# Designing a minibinder for a BON domain

How does a small protein hold a surface that is partly oily and partly charged? This site, on a BON domain-containing protein from Bacillota, combines a helix bearing tryptophan and valines with strands and loops carrying charges of both signs. A binder must cover the former while accommodating the latter. Every complex here is modeled, and every binding outcome is a prediction drawn from those models.

The target: MALEEDVLKEFWGQVKADPDLAAQAITARFEGRVVYLSGTCATWDQVVRCGHIAGALPGVKGVINDLKTRG

The starting 90-residue binder: SSPEAFEKLLERIEKAAEAAKNGSPEEKMRVFRDVAREFWAENEDADEFTKEEQSRLEGIVTSILRDLGFSDDEVRLLVDFMLYSFRVNR

Here is the predicted structure of the unmutated complex.
Amino acid sequence: MALEEDVLKEFWGQVKADPDLAAQAITARFEGRVVYLSGTCATWDQVVRCGHIAGALPGVKGVINDLKTRG
Amino acid sequence: SSPEAFEKLLERIEKAAEAAKNGSPEEKMRVFRDVAREFWAENEDADEFTKEEQSRLEGIVTSILRDLGFSDDEVRLLVDFMLYSFRVNR
């Protein structure tokens, strides 16, 4: 519970700091040490970059990336 | 992860790649995400992948995708997708 809040806060901090990602319609949750991403991005590079951000967070063992492109 | 779980993961990756090789970019991403979801659902208590497991996963997935005719750009994106789905122990 406390770890989940810290992981998601850090995820959003990095996403909001990236001008290419800050405007994208991204949602995230963290359960069982796995980050679940959903929503849309403009490009596949943005989808992959969100996965790398999530996977690099302390305490994350895996990422399920359901982000899609609008294009 | 256990050797049995890792081998089952590789089998599912190969089946997913074969099933999606002629599919849309969305279908390719979906089938690989489903593989990751199935792994973590079946292995809820497993720890992170070791560096050796992740390196092996990278090499095997790269080989599978190239043998099935995926483009270099597709190989790069799908391998990156799989690698962040299965992070190393820190």

Each design is compared with the reference, the best design so far.

## 1. Tyrosine in place of Arg76

The binder's Arg76, in helix 4, has no steady target contact. Does tyrosine enhance predicted affinity? No, it is comparable. Tyr76 finds no lasting partner either, so the reference stays.

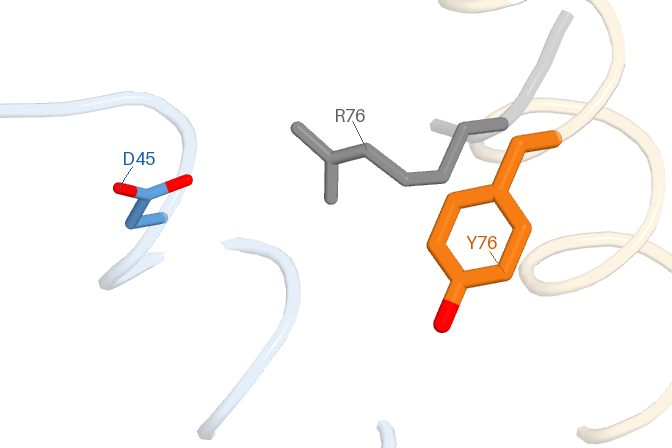
Tyrosine in place of Arg76 near the target's Asp45, with the old side chain gray, the new orange and target residues blue. Dashes in these pictures mark polar contacts in a single prediction; the text goes by what most predictions agree on, which may be fewer bonds.

## 2. Lysine in place of Arg37

Arg37, in helix 2, rests against the target's Ile64. Does lysine weaken or strengthen the modeled association? It does neither. Lysine keeps that contact, probably because both side chains have long hydrocarbon stems.

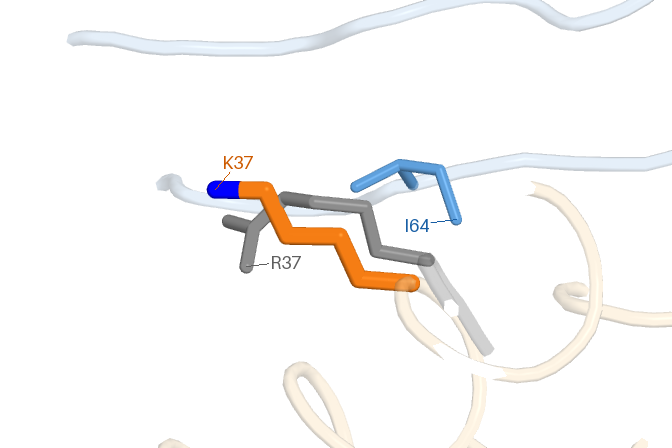
Lysine in place of Arg37, beside the target's Ile64.

## 3. Isoleucine in place of Glu26

Glu26, in helix 2, lies against the target's Trp44. How does isoleucine compare in predicted affinity? It falls short of the reference. No reliable binding arrangement emerges, leaving the cause unclear.

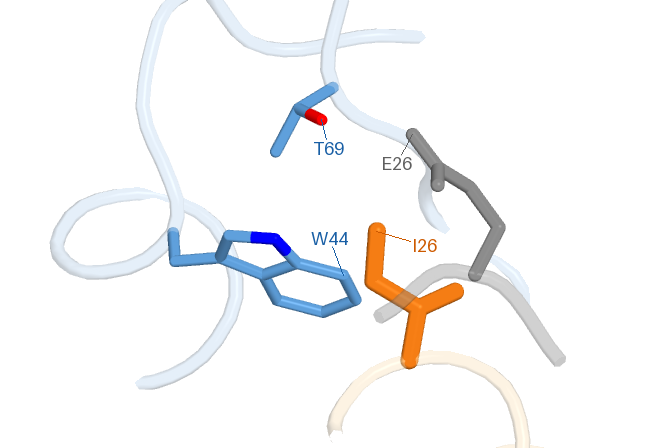
Isoleucine in place of Glu26, with the target's Trp44 and Thr69.

## 4. Arginine in place of Glu48

The binder's loop residue Glu48 forms a salt bridge with the target's Arg33 and touches its Lys61. Would arginine hurt the grip? Yes, predicted binding weakens. The model cannot place this binder confidently, plausibly because a positive charge now faces two others.

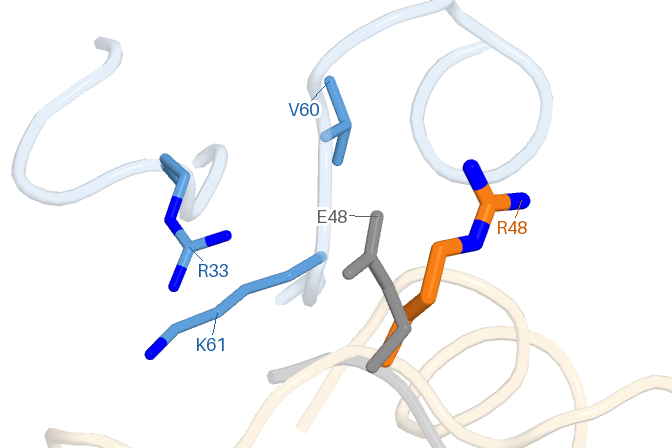
Arginine in place of Glu48, with the target's Arg33, Val60 and Lys61.

## 5. Tyrosine in place of Arg33

The binder's own Arg33, in helix 2, lies along target residues Ile64, Asn65 and Asp66, pairing with the aspartate despite nearby Lys68. Gain, loss or no change from tyrosine? A predicted loss. The docking becomes uncertain, perhaps because neutral tyrosine cannot replace the salt bridge.

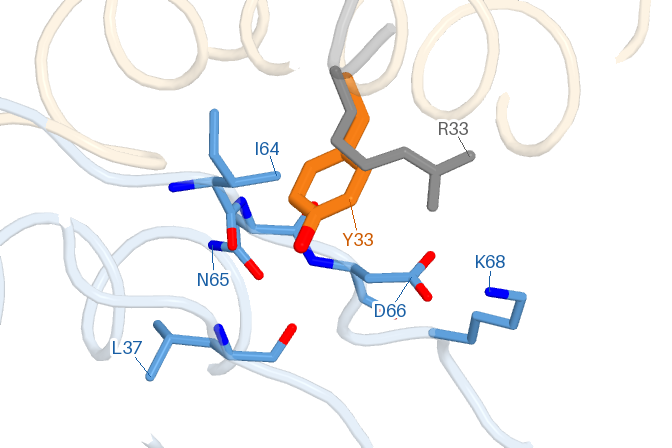
Tyrosine in place of binder Arg33, overlaid on the earlier pose with the target's Leu37, Ile64, Asn65, Asp66 and Lys68.

## 6. Proline in place of Arg87

Arg87, in the loop after helix 4, touches the target's Gly55 and Lys61 and hydrogen-bonds to their backbones. Would you call proline a gain or a loss? Seemingly a gain in predicted binding, and this design becomes the reference.

Pro87 only grazes Lys61. Elsewhere, the binder's Glu44 and Ala46 shift their backbone hydrogen bonds from Lys61 to the target's Arg33, while binder Glu48 pairs with Lys61. Proline may help by stiffening the tail or by removing a positive charge near that lysine.

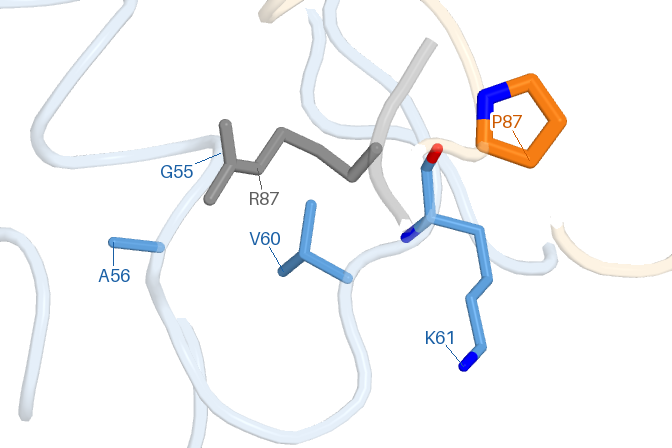
Proline in place of Arg87, with the target's Gly55, Ala56, Val60 and Lys61.

## 7. Phenylalanine in place of Met29

Met29, in helix 2, leans on the target's Trp44. Does phenylalanine enhance predicted affinity? Yes, and the swap is carried forward.

Phe29 reaches both Trp44 and Val48, and a rigid aromatic ring probably suits this oily patch. The binder's Arg37 and Arg76 also gain salt bridges to the target's Asp66 and Asp45, respectively, although binder Tyr84 loses some packing.

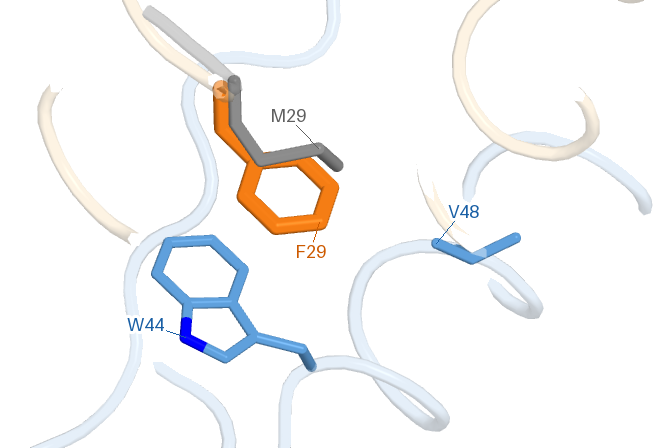
Phenylalanine in place of Met29, against the target's Trp44 and Val48.

## 8. Tryptophan in place of Ser85

Ser85, in helix 4, shares a backbone hydrogen bond with the target's Val63. Does tryptophan weaken or strengthen the modeled association? It weakens it greatly. Trp85 touches Val63, but the hydrogen bond disappears, as do both new salt bridges. Its bulk likely pushes the helix off the strand.

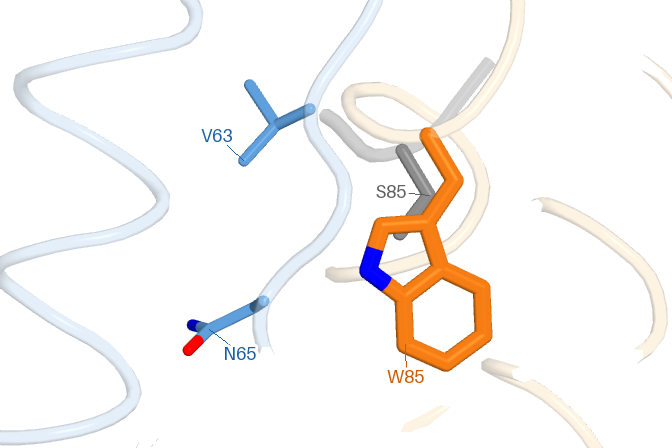
Tryptophan in place of Ser85, with the target's Val63 and Asn65.

## 9. Isoleucine in place of Arg76

Arg76 now pairs with the target's Asp45. How does isoleucine compare in predicted affinity? It falls short. Ile76 makes no steady contact, and binder Phe81 slips off the target's Val47 and Val48. Tyrosine was tolerated before the salt bridge existed, which suggests that arginine matters here once it has a partner.

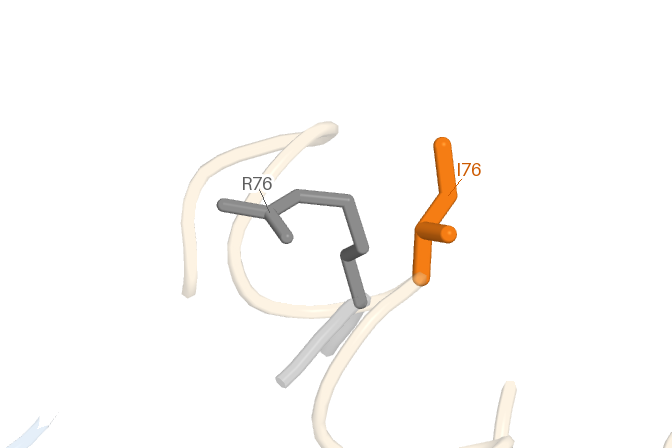
Isoleucine in place of Arg76, with the old binder overlaid on the new pose and no target residue near enough to draw.

## 10. Leucine in place of Phe29

Phe29 covers the target's Trp44 and Val48. Would leucine hurt the grip? Yes, predicted binding weakens sharply. Leu29 keeps both contacts and adds Val47, but binder Tyr84 loses a backbone hydrogen bond to the target's Val63. Since methionine also trails phenylalanine, the ring's shape seems more important than oiliness alone.

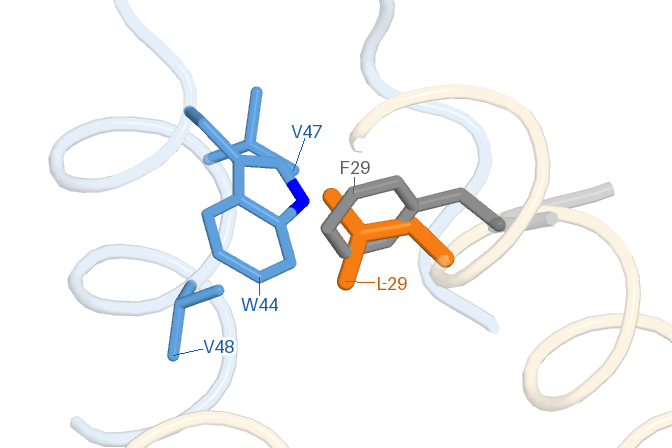
Leucine in place of Phe29, with the target's Trp44, Val47 and Val48.

## 11. Asparagine in place of Tyr84

Tyr84, in helix 4, touches the target's His52 and Gly55, besides making that backbone bond to Val63. Gain, loss or no change from asparagine? A predicted gain, giving a new reference. Asn84 sits against Gly51 and His52, without the Val63 bond. The contacts do not explain the gain, though a smaller residue may fit this helix face more easily.

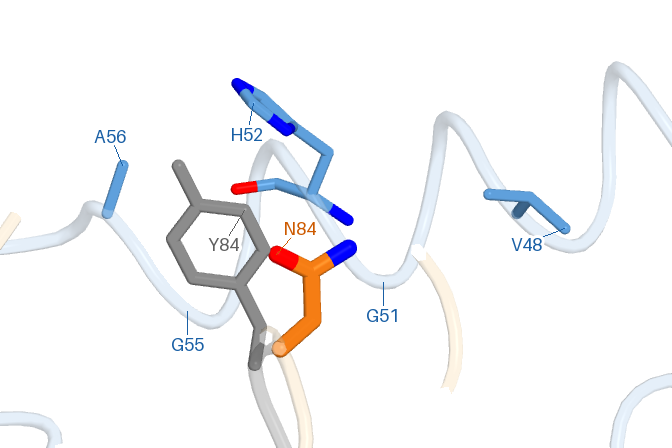
Asparagine in place of Tyr84, with the target's Val48, Gly51, His52, Gly55 and Ala56.

## 12. Methionine in place of Phe81

Phe81, in helix 4, presses on the target's Val48 and Asn65. Is methionine, in your view, a gain or a loss? Seemingly a loss, and the predicted drop is large. Met81 holds no steady contact, suggesting that a flexible chain cannot fill the ring's space.

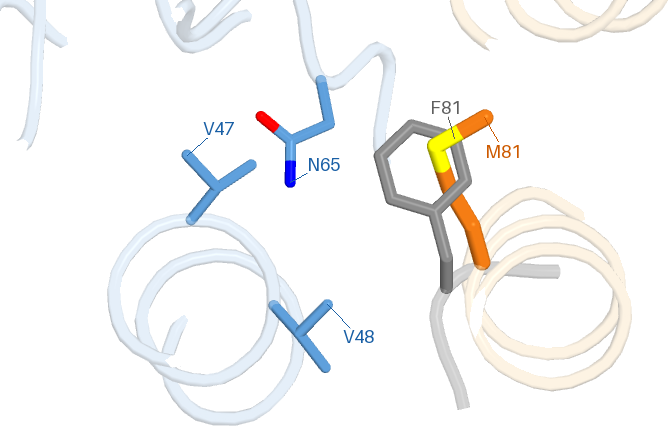
Methionine in place of Phe81, with the target's Val47, Val48 and Asn65.

## 13. Arginine in place of Lys8

Lys8, in helix 1, makes no regular contact with the target. Does arginine enhance predicted affinity? No, it is comparable. The swap preserves the charge and stays clear of the interface.

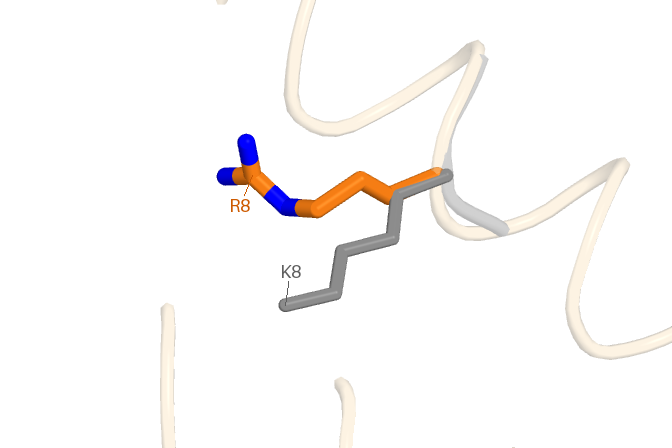
Arginine in place of Lys8, with no target residue near enough to draw.

## 14. Tyrosine in place of Phe70

The binder's loop residue Phe70 also lacks a steady target contact. Does tyrosine weaken or strengthen the modeled association? It does neither, presumably because the added hydroxyl finds no target partner.

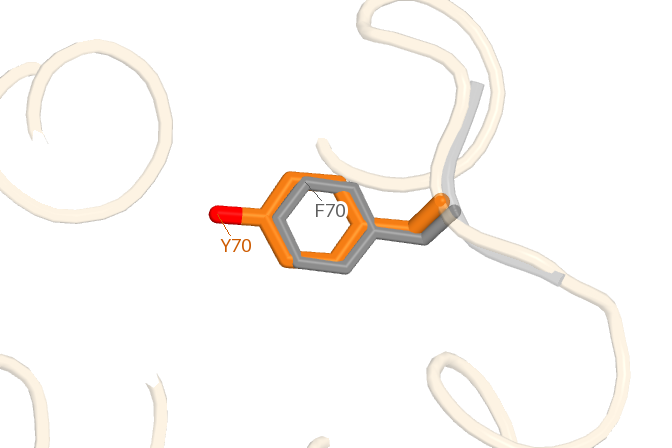
Tyrosine in place of Phe70, with no target residue near enough to draw.

## 15. Histidine in place of Arg33

The binder's Arg33 touches the target's Asn65 and still pairs with Asp66. How does histidine compare in predicted affinity? It falls far short. His33 touches Asp66 without a salt bridge, and the binder's Pro25 and Glu26 leave the target's Trp44. Like tyrosine, mostly neutral histidine probably lacks the charge this position needs.

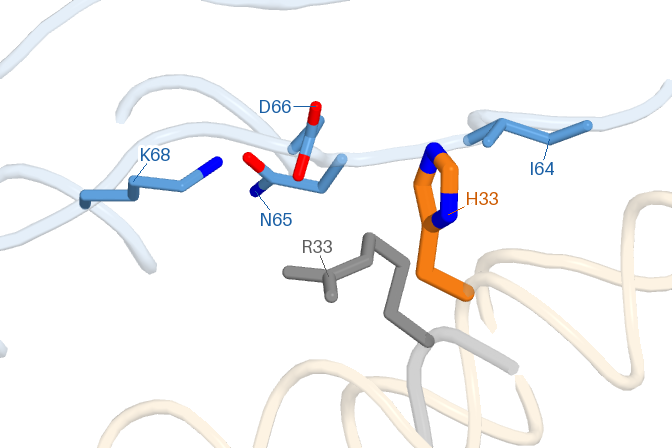
Histidine in place of binder Arg33, with the target's Ile64, Asn65, Asp66 and Lys68.

## 16. Tryptophan in place of Glu48

Glu48 now forms a salt bridge with the target's Lys61. Would tryptophan hurt the grip? No, predicted binding improves, and the swap is kept.

Trp48 spreads across the target's Arg33, Gly59, Val60 and Lys61 and hydrogen-bonds to the Val60 backbone. The binder's Glu44 and Ala46 return their backbone bonds to Lys61. A broad, neutral ring can probably lie along these positive side chains without the repulsion arginine would meet.

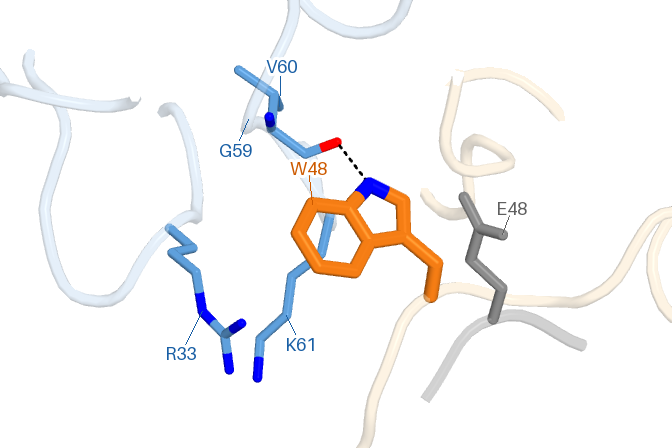
Tryptophan in place of Glu48, against the target's Arg33, Gly59, Val60 and Lys61.

## What does this target want?

The best design carries Phe29, Trp48, Asn84 and Pro87. Its modeled interface is confident, and its predicted binding is far better than that of the start.

Its sequence: SSPEAFEKLLERIEKAAEAAKNGSPEEKFRVFRDVAREFWAENEDADWFTKEEQSRLEGIVTSILRDLGFSDDEVRLLVDFMLNSFPVNR

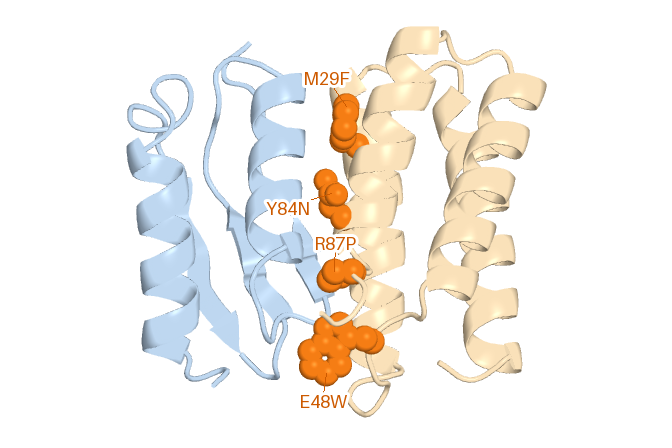
The final complex, with the target pale blue, the binder pale orange and the changed side chains as orange spheres.

The predictions favor aromatic rings at binder positions 29 and 81, covering the target's Trp44, Val47 and Val48, and tryptophan at 48 against the loop bearing Lys61. They favor arginines at 33 and 76, paired with the target's Asp66 and Asp45. Around the end of helix 4 they prefer compact residues: asparagine at 84, serine at 85 bonding to the target's Val63, and proline at 87. Binder Trp40 also spans the target's strands, though no swap tests it.

They disfavor trading the rings at 29 and 81 for aliphatic chains, removing either paired arginine, or placing bulk at 85, positive charge at 48 or isoleucine at 26. Conservative swaps away from the interface leave predicted binding about the same.